User: The target is NADH dehydrogenase [ubiquinone] 1 alpha subcomplex subunit 8-B, from Embryophyta.

Target sequence: MSSAVDATGNPIPTSAVLTASAKHIGMRCMPENVAFLKCKKNDPNPEKCLDKGRDVTRCVLGLLKDLHQKCQKEMDDYVGCMYYYTNEFDLCRKEQEAFEKVCPLK

Starting minibinder: NFFFEGEKEEIEELVKEFAKEIAEEVGDEDPDEFDELEFSEEELKQAMGMVTAILIFMDKVLSKKEKKAMLKALKKLR

Here is the predicted structure of the unmutated complex.
């Protein structure tokens, strides 16, 4: 199964989906990622970082949905390639370039 | 500037520490390799996204094999 979506049409955060989208996640969810990592480092109590974890989750899942809505074909092609080759960037460069052209990192 | 002064180095250390912890948990053959990685500013953002996603989704969505696949990609970011 290389489908990037669940029964409601929302992207499933599999390894291939997350790796294919990692540049977009890093650009668009950076404040949430930084806040979560700093919290987890400084506070061993997992309850203290739940809010920051939810912020990351909301940002990532919202971003994946947005990418899939705007670039469905290109995202599905790139995710399928990454799934097939187990996240090998070099083997999926054409798919990556097509995806990033339609959904730019900025 | 995307990071405040000194912040890139601090965050890079955090990302590498968590990646190494994940690698040890999933039985990666060389967890210490993550100590040697050097990230450009753009690569660090990408790595942060991957590590954070592993930590957030680890018990509900990502299998051990999937975590290993993301760690492999993390060693070869481009």

Advisor: None of these binders has been made or assayed, so all structures and binding effects are predictions.

User: The first step is T52S. In binder helix 3, T52 rests against the target's N33, F36 and V56. What happens?

Advisor: Predicted affinity is about the same, so the starting design remains the reference, the best so far on which each replacement is made. S52 hydrogen-bonds to target N33 but leaves F36 and V56. The polar gain may offset the lost packing.

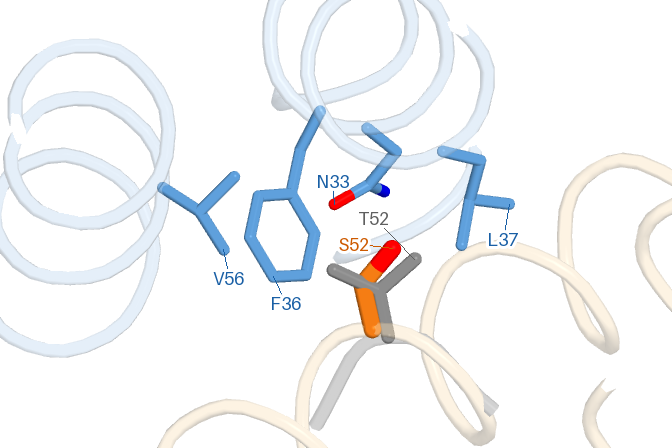
Binder T52S, with the old side chain gray, the new one orange, and target N33, F36, L37 and V56 blue. Dashes in these pictures mark polar contacts in a single prediction; the text counts only contacts that most of the models share.

User: What about E10A in binder helix 1, where the glutamate only grazes target K38?

Advisor: The predicted effect is neutral. A10 has no lasting target contact, and the salt bridge from binder E7 to K38 is among the interactions lost elsewhere, suggesting that this pairing contributes little.

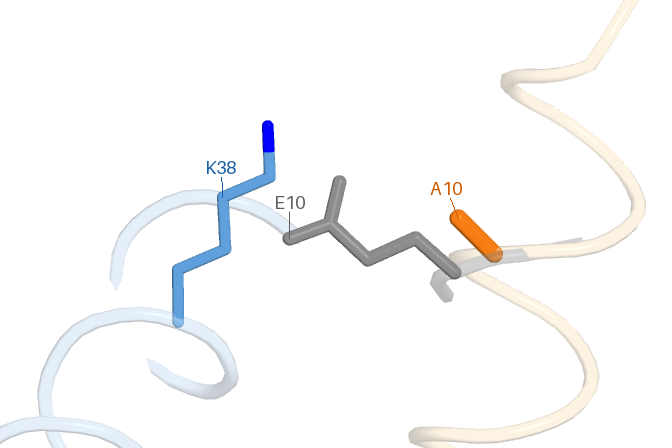
Binder E10A beside target K38.

User: Binder loop residue F2 lies against target M30. How does F2I fare?

Advisor: It is predicted to bind about as well. Isoleucine makes no persistent contact with the target, so the ring's packing on M30 seems dispensable.

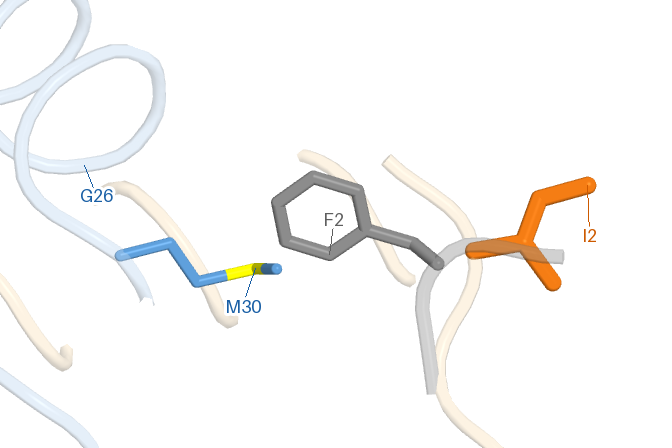
Binder F2I with target G26 and M30.

User: V61, in a binder loop, leans on target P13. What does V61D do?

Advisor: Predicted affinity rises, and this design becomes the reference. D61 only brushes P13, while binder E17 gains packing against target K41. Aspartate may suit a partly exposed loop better than valine, but the contacts do not clearly explain the gain.

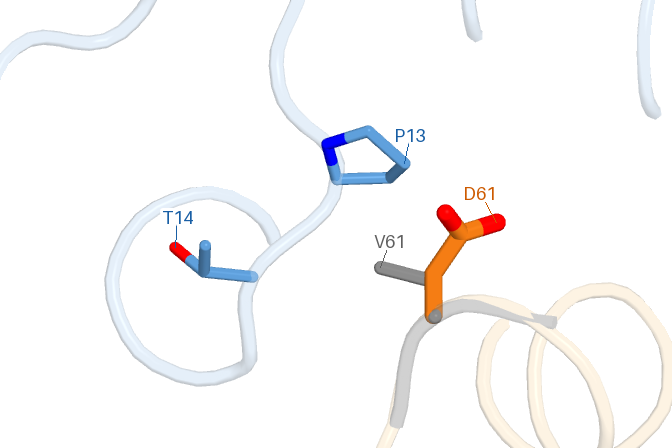
Binder V61D near target P13 and T14.

User: With D61 in place, what about K45G? This lysine in binder helix 3 lies across target G26, M27 and M30.

Advisor: Predicted affinity hardly moves, and K45 stays. Glycine only skims target A22 and G26. Changes elsewhere, including a new salt bridge from binder E42 to target K23, may compensate for the missing side chain.

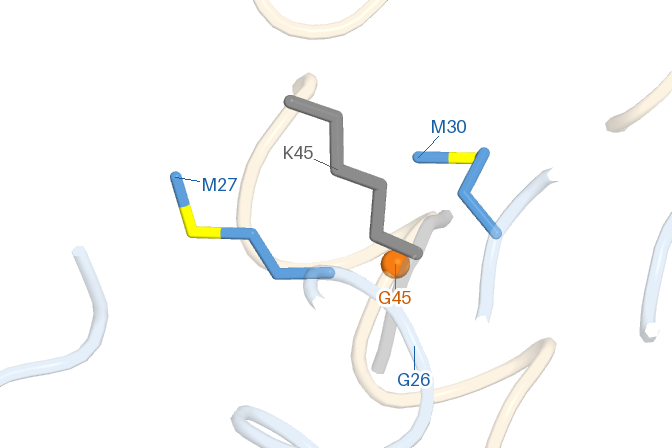
Binder K45G with target G26, M27 and M30.

User: L55 in binder helix 3 sits against target F36 and K40. What follows from L55D?

Advisor: The replacement is predicted to destabilize the complex. D55 still touches both residues and adds a salt bridge to K40. That probably fails to repay the cost of drawing a charge out of water beside F36, whose ring is a better match for leucine.

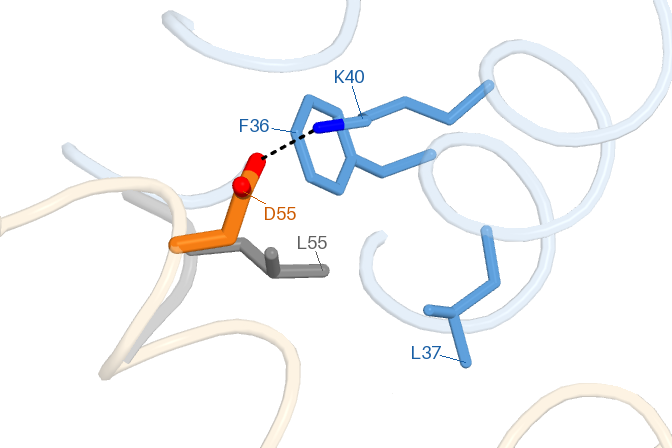
Binder L55D with target F36, L37 and K40.

User: On the same binder helix, M48 reaches target M30, N33, V34 and L37. How does M48A compare?

Advisor: It is predicted to bind better, so the reference now carries M48A/V61D. A48 touches only M30, but binder F57 gains contact with target T57, binder M58 meets target S15, and binder K72 hydrogen-bonds to the backbone of target Y85. Although some other contacts disappear, removing bulk may let the binder settle more comfortably overall.

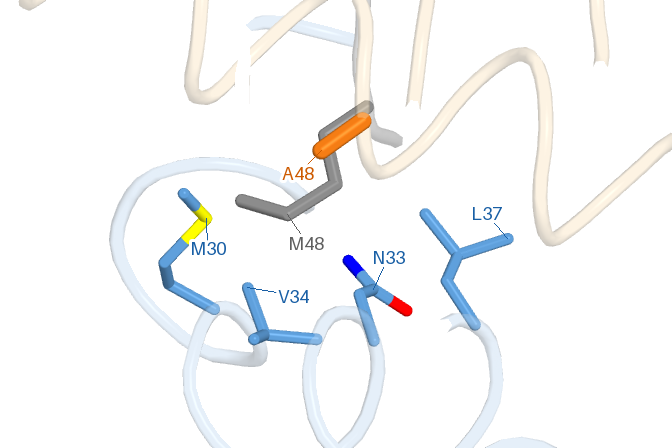
Binder M48A with target M30, N33, V34 and L37.

User: What does T52S do on this new reference, where binder T52 still meets target N33, F36 and V56?

Advisor: Again, predicted affinity is essentially unchanged, and threonine is kept. Serine contacts only N33, this time hydrogen-bonding to its backbone. The position appears to accept either small hydroxyl side chain.

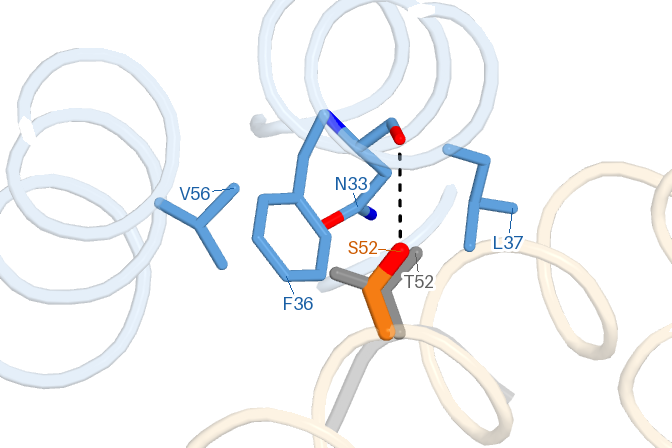
Binder T52S among target N33, F36, L37 and V56.

User: E42 in binder helix 3 makes glancing contact with target M27. And if the step is E42D?

Advisor: There is no appreciable change in predicted binding. The shorter aspartate has no stable target contact, and binder F2 loses target M30. Neither loss seems to matter much.

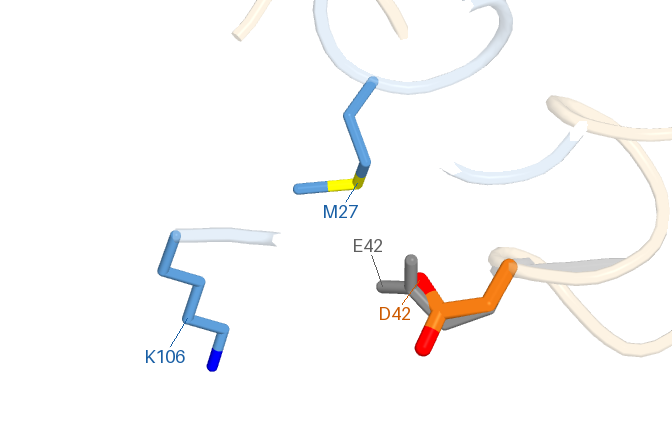
Binder E42D with target M27 and K106.

User: Binder A48 touches just target M30. What is the effect of A48D?

Advisor: The predicted effect is negative, so alanine stays. D48 keeps M30 and hydrogen-bonds to target N33, but binder T52 loses target F36 and binder R78 loses its salt bridge to target D90. A charge is probably costly in this largely nonpolar patch. Taken with the methionine result, this suggests that the position favors something both small and uncharged.

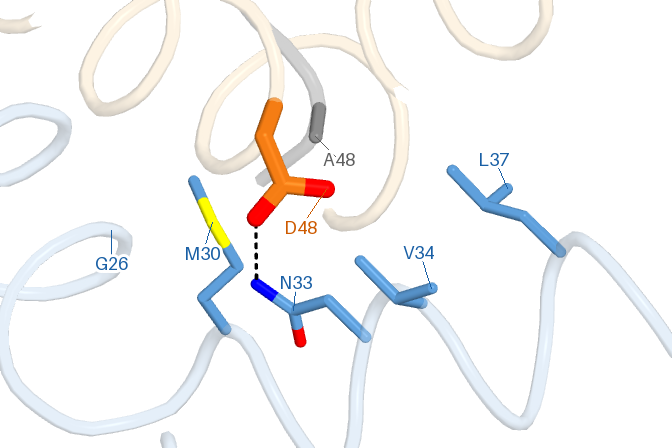
Binder A48D with target G26, M30, N33, V34 and L37.

User: How about T52I, replacing the binder threonine that faces target N33, F36 and V56?

Advisor: Predicted affinity falls sharply. I52 keeps N33 and F36 but trades V56 for target L37. Binder I56 loses target G53, and binder E66 loses its hydrogen bonds to target S15. Since serine is tolerated, the likely problem is added bulk that shifts the binder, perhaps along with the loss of the hydroxyl.

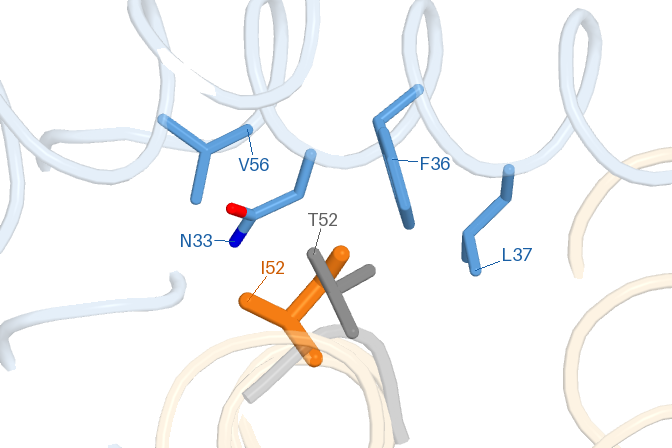
Binder T52I with target N33, F36, L37 and V56.

User: L14 in binder helix 1 lies along target L37, K38 and K41. Does L14I change anything?

Advisor: Predicted affinity stays level, and the reference keeps leucine. I14 holds L37 and K41 but not K38, which regains its salt bridge with binder E7. Either hydrophobic shape seems adequate here.

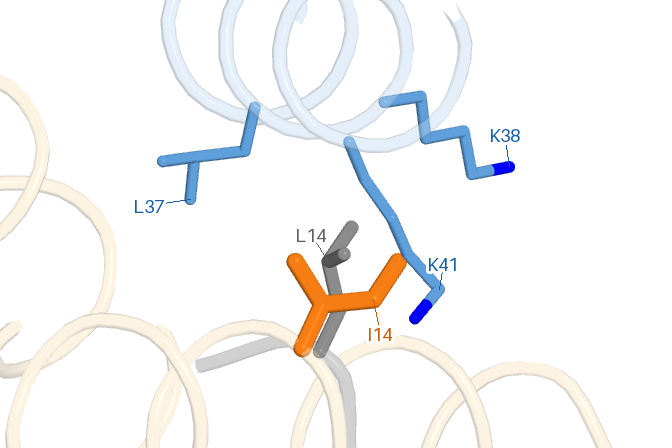
Binder L14I with target L37, K38 and K41.

User: Q46 in binder helix 3 is tucked against target A22 and K23. What comes of Q46L?

Advisor: Predicted affinity is lower. Leucine touches the same residues, but binder R78 loses its backbone hydrogen bond to K23, and target F89 exchanges contact with binder A73 and R78 for binder L77. Glutamine's polar tip may help keep the binder's C-terminal end in position.

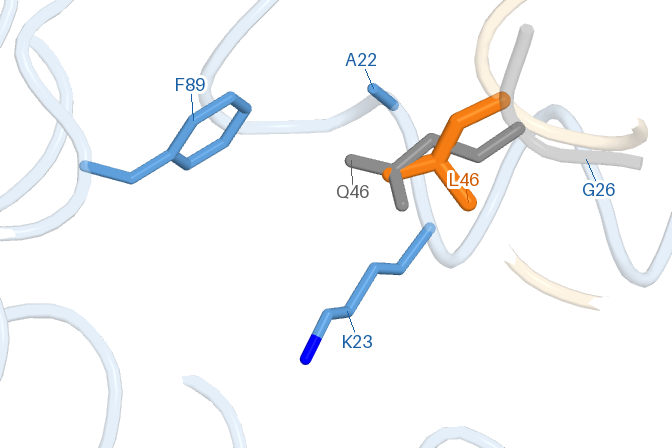
Binder Q46L with target A22, K23, G26 and F89.

User: In binder helix 4, A73 meets target F89. What does A73W give?

Advisor: This design is predicted to bind worse. W73 keeps F89 and extends to target T19, A22 and K23, while binder Q46 loses A22 and binder K45 loses target G26. The large ring probably crowds the space where helix 3 docks, outweighing its added contacts.

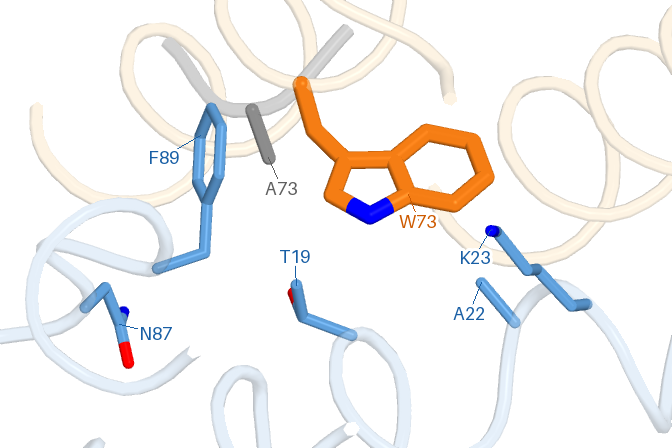
Binder A73W with target T19, A22, K23, N87 and F89.

User: Back at binder E42, which just brushes target M27, what about E42W?

Advisor: The complex is predicted to be about as stable, so glutamate remains. W42 spreads over target K23, M27 and L105. This position probably lies at the rim, where covering more surface brings little net benefit.

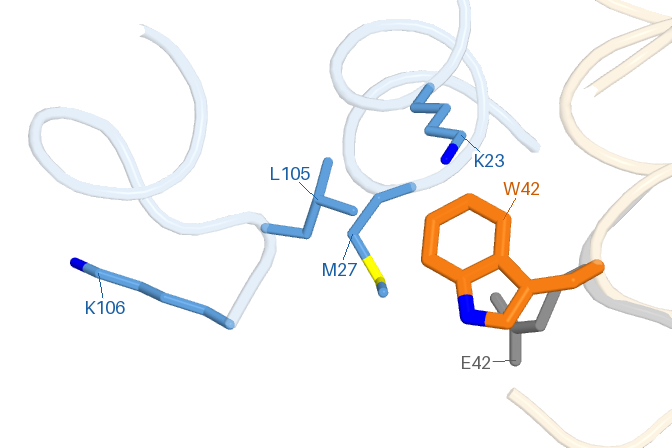
Binder E42W with target K23, M27, L105 and K106.

User: Binder loop residue F3 rests on target M30. How does F3Y turn out?

Advisor: Predicted binding is much the same. Tyrosine has no sustained target contact, which suggests that this ring, like binder F2, is individually expendable.

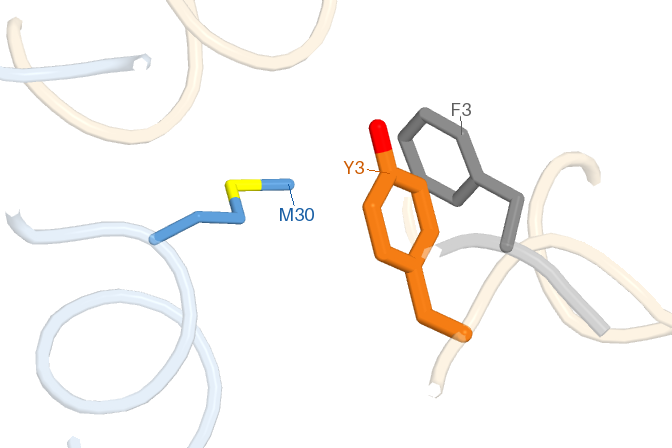
Binder F3Y beside target M30.

User: L44 in binder helix 3 has only marginal contact with target M30. What happens with L44V?

Advisor: The predicted effect is negligible. V44 does not stay in contact with the target, and binder A48 loses M30. Alanine's advantage at position 48 may therefore owe more to its small size than to that contact.

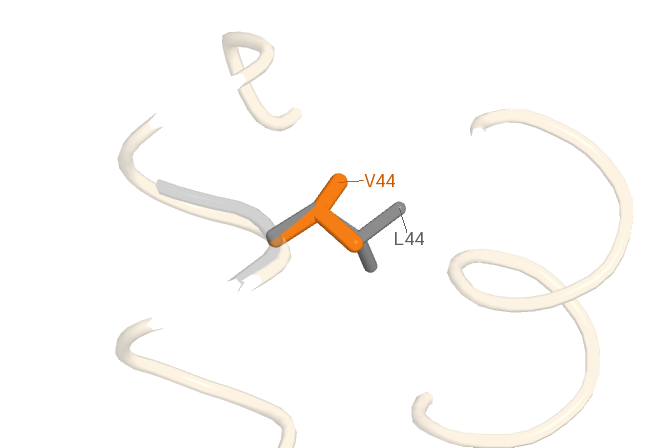
Binder L44V, with no target residue near enough to draw.

User: What about Q46Y, at the binder glutamine next to target A22 and K23?

Advisor: Predicted affinity falls. Tyrosine retains K23 but moves from A22 to target M27. Along binder helix 4, E66, A69 and K72 lose hydrogen bonds to target S15, N87 and Y85, respectively. As with leucine, replacing glutamine seems to disturb how the binder's C-terminal region sits.

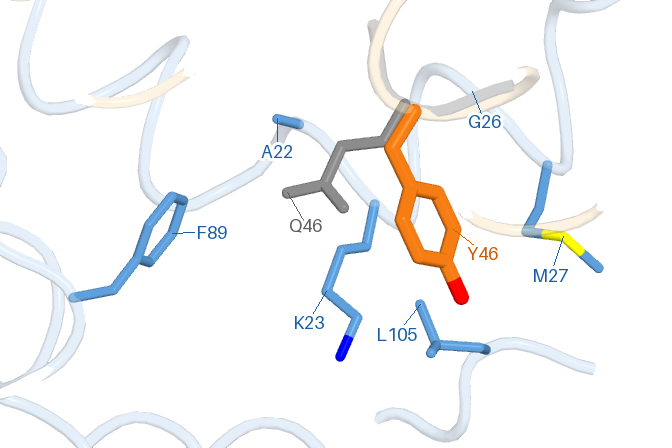
Binder Q46Y with target A22, K23, G26, M27, F89 and L105.

User: Which design is best overall?

Advisor: It is M48A/V61D, which is predicted to bind far better than the start and has a confidently modelled interface.

Final sequence: NFFFEGEKEEIEELVKEFAKEIAEEVGDEDPDEFDELEFSEEELKQAAGMVTAILIFMDKDLSKKEKKAMLKALKKLR

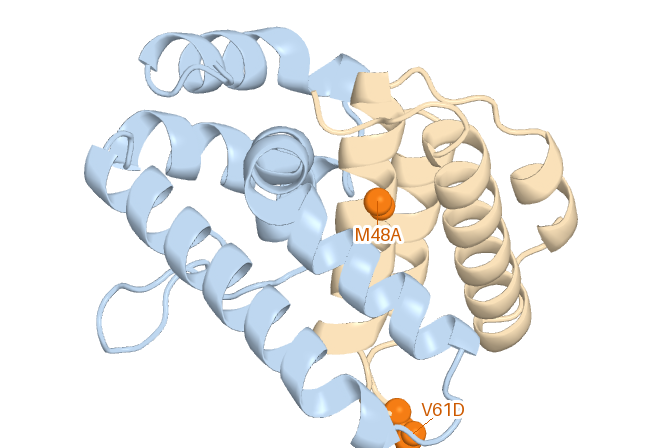
The final complex, with the target pale blue, the binder pale orange, and the side chains changed by M48A/V61D as orange spheres.

User: What does this target want from a binder?

Advisor: The predictions favor a closely fitting helix 3. On the binder, that means a small, uncharged residue at 48, threonine or serine at 52, hydrophobic leucine at 55 against target F36, and glutamine at 46 beside target A22 and K23. Outside that helix, alanine is preferred to tryptophan at 73, and aspartate to valine at 61. Position 14 accepts leucine or isoleucine.

The modelled interface also uses binder I56 against target F36, G53 and V56, binder F57 and M70 around target L18, and binder F18 against target L37. Polar links join binder E17, E66 and K72 to target K41, S15 and E88, respectively. These binder positions are not varied, so their importance is inferred from contacts alone.

The predictions disfavor aspartate at binder positions 48 and 55, leucine or tyrosine at 46, and excess bulk at 48, 73 and especially 52. The replacements at 2, 3, 10, 42, 44 and 45 make little difference. Against this target, an added contact does not by itself raise predicted affinity, and leaving room for the rest of the binder to fit appears to matter more.